A tryptophan on one of the target's helices is the most distinctive residue of this site, which also offers a tyrosine, several aliphatic side chains and loops with accessible backbone. The target is a Cof subfamily hydrolase of the haloacid dehalogenase superfamily, from Pectinatus. Every structure below is a model, and every effect on binding is computed from those models rather than measured.

Target sequence: MAIKLIVSDLDGTLLNSQKLVSETSINLMQKAAEQDVDVSIATGRMHACAAFFGREIHSKVPVISCNGGMVRTADTDELIYEKYIDDTVAEALLAFLFENDVYCSWYIGIKNLAPYFSWKMFPDYITVKTLNFIETGKAYKKYTHKITQFILRDNKKLPVDILAELEEKFGKYVSFQQNTGYTIDITPLATDKGTGLKLLAEYLGINQKEIMVLGDGDNDLPMFAYAGLSVAMGNAKNTVKEKATFVTADCDNDGVAAAIKKVLKI

The starting minibinder, 84 residues long: MSKVEKTLKILGEILKVLKKVSGQPKEVQEIIDVVEDVIEEIEKNGNIGYQKELAAGNKIFELLDELEGEDKKIEEALELLKEL

Predicted structure:
């Protein structure tokens, strides 16, 4: 079957080490669109970031954010799909994090919440630039309904026993995903980029055999398992590369563009 | 005051604050260089292009992540950055 949808991970895949989408990658995605191949994004980042880069690649279909917990249009933020953590679990998790002085941020809808703003706890300029932020202070208990994701930042500084206790107390109710080595994303159970991709594909009426995906991390493996064609970045670890249909160049050498050129023969 | 003039003023204040950081860690010196390059681009061309803005901002955040310790002057400079 011919490819009709290309979905790319952001960090370490579509984004180079400078956190930019190259002009080469944008050009190849535009050429894909000229052949009626839709292009989109799947990321652990919040919707505002996913939408920003979705617009940069000229995506005309919804983008996948929050590690598959959210699917919205890039231009109008129209909600297609959202999954959230059970409110009782979310309340208990927030209380645990505050009691142990663990800085976190969390998402409700398209908003990012945290007890206070901290430059050190945000990964890059575009996150801060696109931030729709609520500083909760001590009033965090007012903001526990429909939490789609928690983000623990700078996790290298968390005590090992705190991490173990989090997993012991909450591991039956939420998923923990390590992202880029500096954050831990906490999502609803049965939430991953593969389930987000399946929802997007169903929304578009596109068969999984018509989908090409690209990624570099363990959180991209569910997309590899769902899509008919999976591509690992050159910068991915061997365990990710082994699960892909083929390996392309790294993110600093336009690996996404190279994969598109190879598959679409353009 | 035009948007360009306001932007240049804020960037100038950021530079003044950063130059007062104790010890002048390498990362702070590199942030100063990035801000100076942005100012020069705006003065020469009347604006800074979208890709250059993102590159500059991302570089500053990378350097902040590498920086050890905390300094109130760095926090002050970052508060000024929010106004851009």

At the outset, the binder's third helix sets Tyr50 against target Phe52, Leu54 among target Leu20, Phe52, Tyr125 and Ile126, and Phe61 against target Trp119, Asp124, Tyr125 and Val128. Binder Glu53 and Asn58 supply polar contacts, while Leu78, Leu81 and Lys82 on the fourth helix gather around target Trp119. All mutations are in the binder, and each design is built on and compared with the running best, initially this sequence.

The first design is Asn58Asp/Lys82Arg, which the calculations indicate disfavors complex formation. Asn58 hydrogen bonds to the backbone of target Gln18, Lys19 and Tyr125, and aspartate keeps only the Tyr125 bond, plausibly because it lacks the amide's donor group. Arg82 stays on target Phe117 but trades Trp119 for Val128. Either mutation could be responsible, and neither is kept.

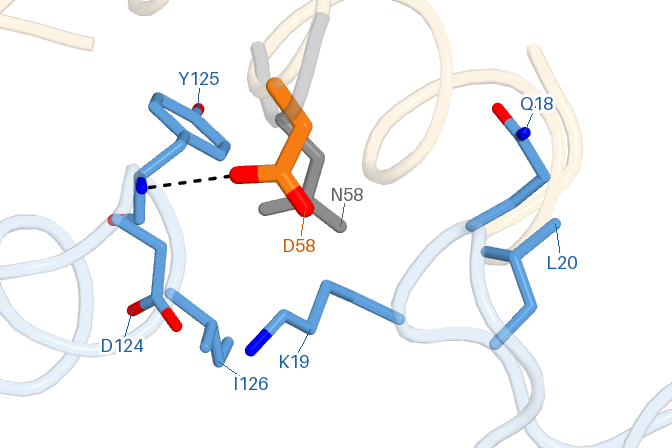
Asn58Asp, with the old side chain in gray, the new one in orange and target residues, including Gln18, Lys19 and Tyr125, in blue. Only one of the repeated predictions is pictured each time, with dashes for its possible hydrogen bonds; the text counts only contacts that most of the models share.

Per the model, Leu78Lys probably impairs recognition of the target. Lysine still lies against target Trp119, but a charged group may suit that ring less well than leucine's branched hydrocarbon does. Elsewhere, binder Glu53 lets go of target Tyr125, while Phe61 picks up target Phe122. Leu78 stays.

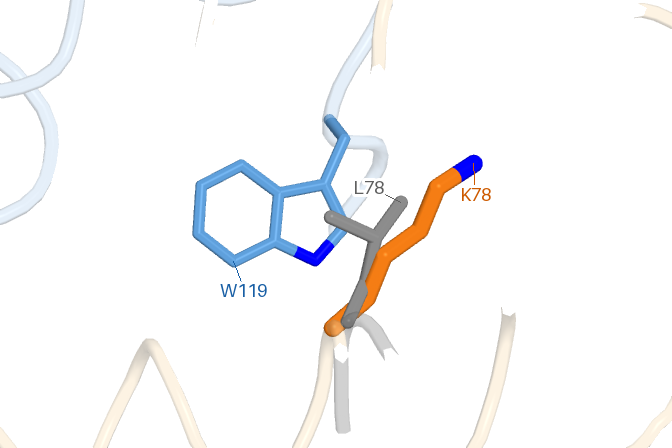
Leu78Lys beside target Trp119.

With Leu81Ile, the binder is expected to bind about as strongly as before. Leucine rests on target Trp119, whereas isoleucine only grazes Tyr125. Binder Leu64 and Ile74 come into contact with the tryptophan as Phe61 and Lys82 leave it, so the gains and losses may cancel. The running best is unchanged.

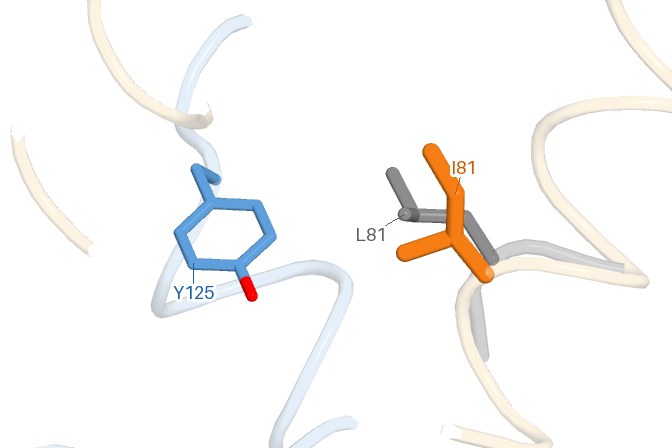
Leu81Ile near target Tyr125, with the old binder laid onto the new pose.

If Leu54Tyr/Phe61Leu is introduced, binding is predicted to weaken. Tyr54 has the same target neighbors as the leucine it replaces, while Leu61 no longer reaches target Val128. A new backbone hydrogen bond from binder Leu84 to target Lys129 does not rescue the design. The missing ring at 61 or the extra bulk at 54 could explain this, and both mutations are dropped.

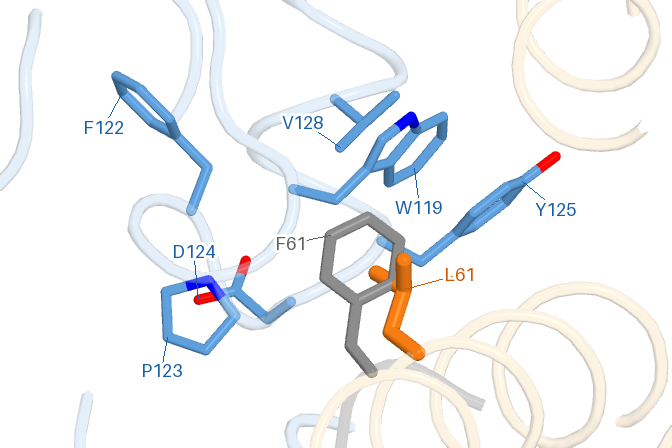
Phe61Leu among target Trp119, Asp124, Tyr125 and Val128.

Next to be evaluated is Gln51Leu/Glu53Trp, which hurts predicted binding badly. Gln51 only skims target Leu20, Val21 and Glu56, but Glu53 hydrogen bonds to target Tyr125 and forms a salt bridge with Lys129, an ion pair that tryptophan cannot make. The model cannot place this variant reliably, so there are no trustworthy new contacts to explain the result. It is discarded.

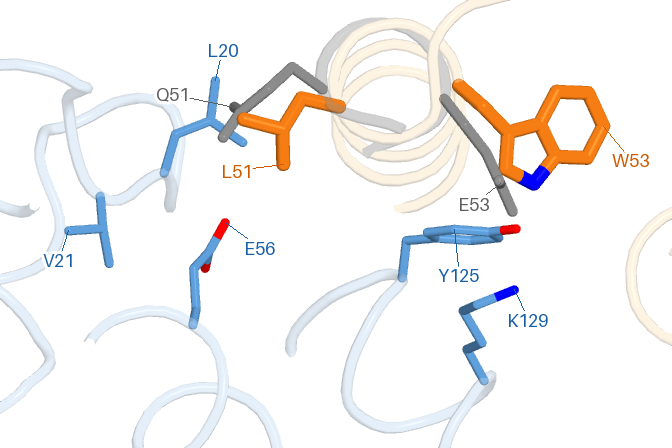
Gln51Leu/Glu53Trp laid onto the earlier design's pose, with target Leu20, Val21, Glu56, Tyr125 and Lys129.

The calculations indicate that Asp65Arg favors complex formation. The aspartate, on the third helix, has no consistent contact with the target. Arginine lies against target Trp119 and Pro123 and hydrogen bonds to the backbone of Phe122 and Pro123, probably because it has both the length to get there and donors suited to backbone carbonyls. Binder Glu68 also engages target Ser118, and Gln51 meets target Glu23, although Glu53 loses its hold on target Tyr125 and Lys129. This becomes the running best.

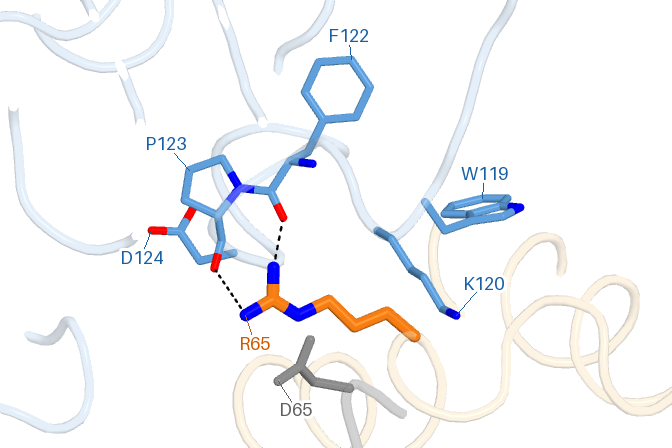
Asp65Arg with target Trp119, Phe122 and Pro123, the old binder laid onto the new pose.

Arg65Met/Leu81Met probably impairs recognition, according to the model. Met65 touches target Trp119 and Lys120 but cannot donate arginine's hydrogen bonds, and binder Glu68 loses its bond to target Ser118. Position 81, which now rests on target Tyr125, does so with either side chain. That points toward position 65 as the cause without isolating it. Neither mutation is retained.

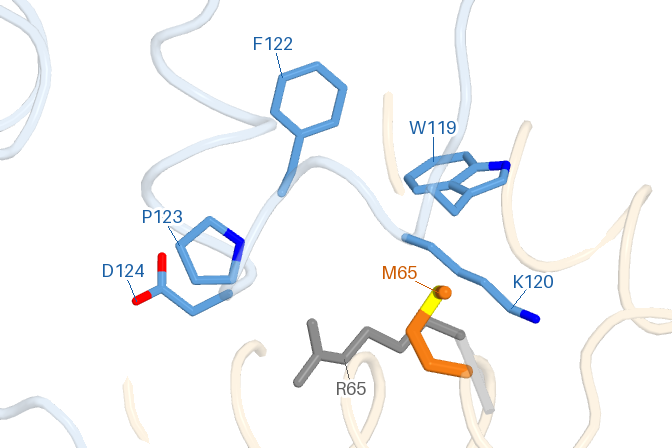
Arg65Met beside target Trp119, Lys120, Phe122 and Pro123.

A binder carrying Arg65Asn/Glu79Lys is expected to bind less strongly. Asparagine can donate hydrogen bonds but seems too short here, merely brushing target Trp119, Lys120 and Phe122. On the fourth helix, Lys79 gives up the contact that glutamate makes with target Trp119, and binder Glu68 again parts from target Ser118. The salt bridge from binder Glu53 to target Lys129 returns, as it does in the previous design, without making up the loss. Arg65 and Glu79 stay.

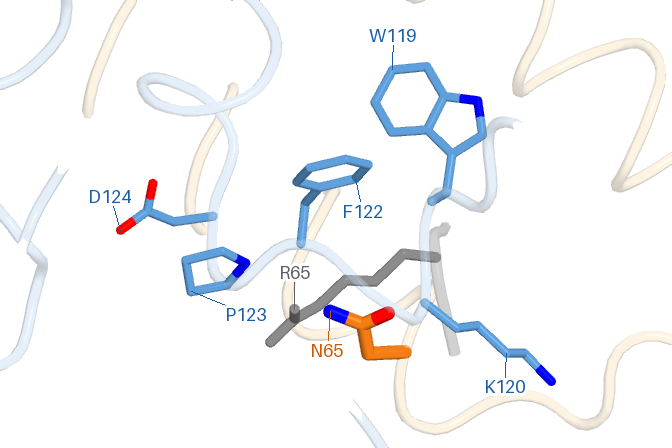
Arg65Asn beside target Trp119, Lys120 and Phe122.

Introducing Gln51Ile/Leu84Tyr is predicted to weaken binding. In the running best, Gln51 hydrogen bonds to the backbone of target Val21 and leans on Glu23; isoleucine has no polar group for that bond and makes only glancing contact. Tyr84, at the binder's C-terminus, settles on target Tyr125, which leucine hardly reaches, but binder Leu54 loses target Tyr125 and Ile126. The two effects cannot be separated, and the pair is set aside.

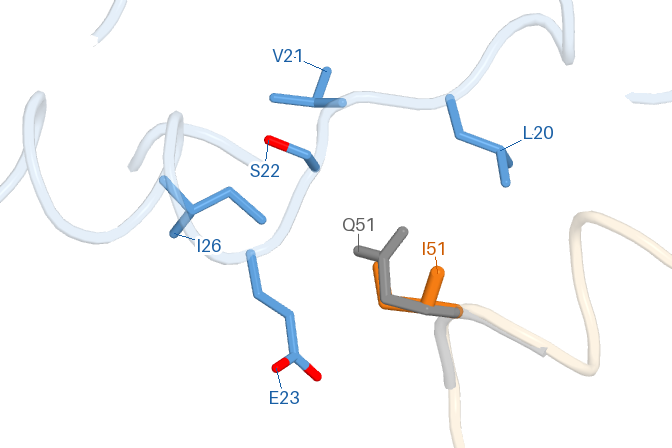
Gln51Ile near target Leu20, Val21 and Glu23.

Evaluating Leu54Val/Glu68Asp shows that it hurts modelled binding. Both side chains get shorter. Val54 keeps target Leu20 and Ile126 but loses Tyr125. Glu68, in the loop after the third helix, hydrogen bonds to target Ser118 and the backbone of Trp119 and Lys120, whereas aspartate scarcely reaches Trp119. Since the charge is unchanged, lost reach at one or both positions is the likely problem. Neither is carried forward.

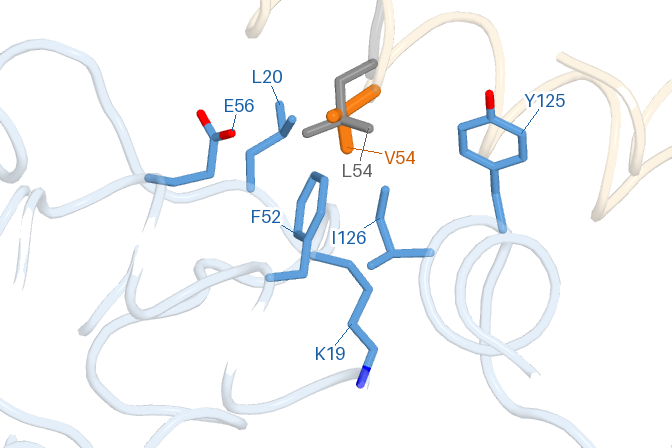
Leu54Val among target Leu20, Phe52, Tyr125 and Ile126.

By the calculations, Gly57Ala favors complex formation. Glycine, within the third helix, has only a marginal contact with target Tyr125, while alanine's methyl group sits against it. Binder Asn58 also regains its bond to that tyrosine's backbone, though Leu54 slips off target Ile126. The methyl probably fills a small gap, and alanine's greater helix propensity may help too. Ala57 joins Arg65 in the running best.

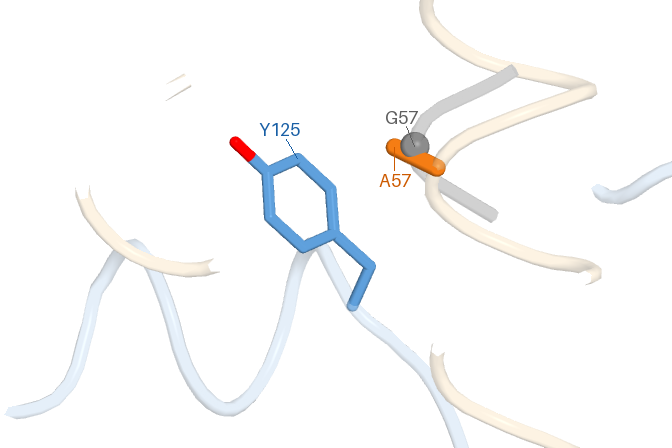
Gly57Ala beside target Tyr125.

Per the model, Ala55Ser/Phe61Trp probably impairs recognition severely. Ser55 adds a hydrogen bond to target Gln18, which alanine only grazes, and Trp61 meets the same target residues as phenylalanine. Binder Arg65 stops resting on target Pro123 but gains a bond to the Lys120 backbone. These contacts do not explain so large a drop. The bigger ring may fit poorly, but it is not tested alone, and both mutations are rejected.

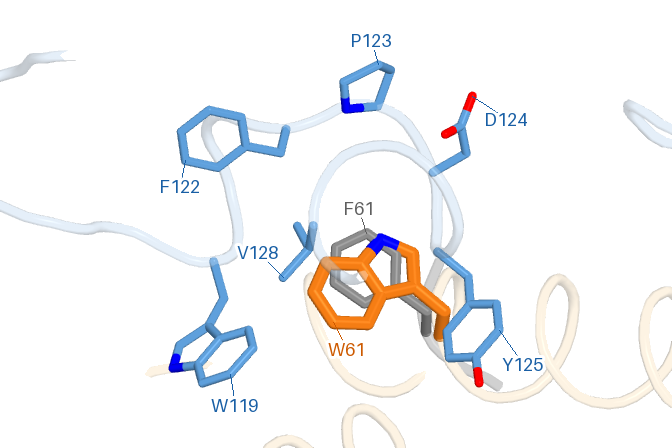
Phe61Trp among target Trp119, Asp124, Tyr125 and Val128.

With Glu68Gly, the binder is expected to hold the target less strongly. Glutamate's hydrogen bonds and packing along target Ser118, Trp119 and Lys120 disappear, leaving a faint touch on Lys120. Like the aspartate design, this suggests that the site wants a carboxylate long enough to reach the serine hydroxyl and neighboring backbone amides. Glycine may also loosen the binder's loop. Glu68 stays.

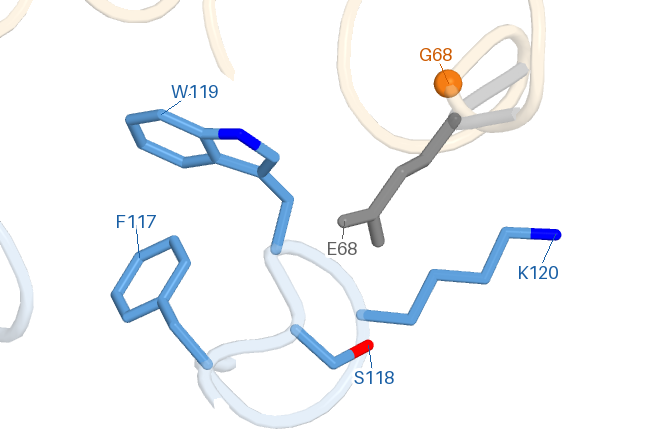
Glu68Gly beside target Phe117, Ser118, Trp119 and Lys120.

If Phe61Tyr is introduced, predicted binding stays about the same. The ring keeps its contacts with target Trp119, Asp124, Tyr125 and Val128, and the hydroxyl adds hydrogen bonds to the backbone of Trp119 and Phe122. Binder Arg65 also gains bonds to the backbone of target Trp119 and Lys120. Perhaps the cost of stripping water from these polar groups offsets the new bonds. The running best keeps Phe61.

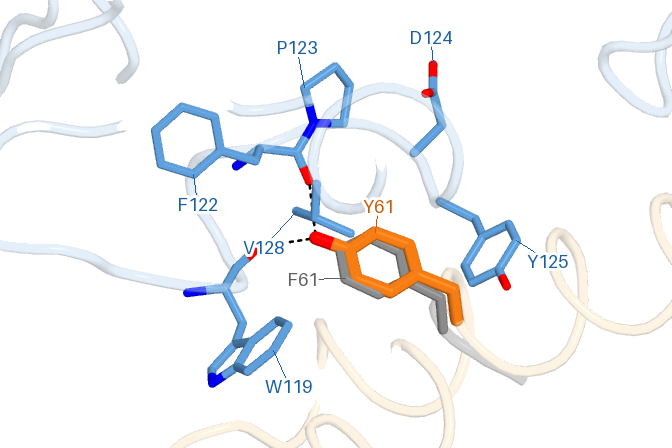
Phe61Tyr among target Trp119, Phe122, Asp124, Tyr125 and Val128.

Next comes Phe61Tyr/Lys82Leu, which helps computed binding. Tyr61 and Arg65 gain the same bonds as in the previous design. Where Lys82 touches target Trp119 and Val128, leucine also lies against Tyr125 and Lys129, and its backbone hydrogen bonds to Lys129. Because Phe61Tyr alone is neutral, the gain appears to come from Lys82Leu, at least alongside Tyr61. Leucine plausibly suits this largely nonpolar patch and removes a positive charge near target Lys129. Both mutations are kept.

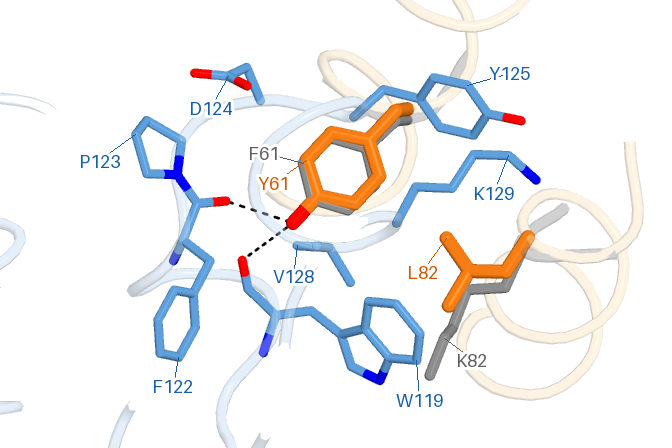
Phe61Tyr/Lys82Leu with target Trp119, Phe122, Tyr125, Val128 and Lys129.

The best design overall is therefore Gly57Ala/Phe61Tyr/Asp65Arg/Lys82Leu. Its interface is modelled with confidence, and its predicted binding is far better than that of the starting design.

Its sequence: MSKVEKTLKILGEILKVLKKVSGQPKEVQEIIDVVEDVIEEIEKNGNIGYQKELAAANKIYELLRELEGEDKKIEEALELLLEL

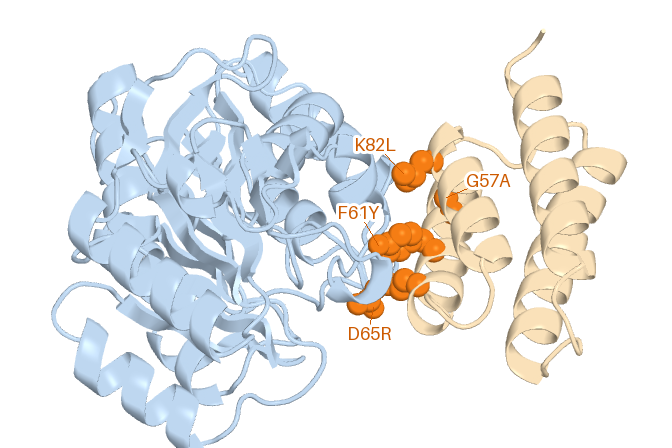
The whole final complex, with the target in pale blue, the binder in pale orange and the side chains that differ from the start as orange spheres.

For your own binder, the predictions favor surrounding target Trp119 and Tyr125 with well-fitted hydrophobic groups. Here that means leucine at binder position 54, alanine at 57, phenylalanine or tyrosine at 61, and leucines at 78, 81 and 82, with isoleucine tolerated at 81. They also favor long polar side chains that reach the target from Ser118 to Pro123, especially its backbone: arginine at 65 and glutamate at 68. Binder Tyr50, Gln51 and Asn58 complete the interface with hydrogen bonds to target Glu56, Val21 and Gln18, respectively, while the salt bridge from Glu53 appears dispensable.

The clearest things to avoid, by these predictions, are lysine at 78 and loss of the side chain at 68. Paired mutations argue more tentatively against methionine or asparagine at 65, leucine or tryptophan at 61, aspartate at 58, resizing Leu54, and hydrophobic replacements at 51 and 53. Extra hydrogen bonds alone do not guarantee better predicted binding, so check that the side chain making them also fits.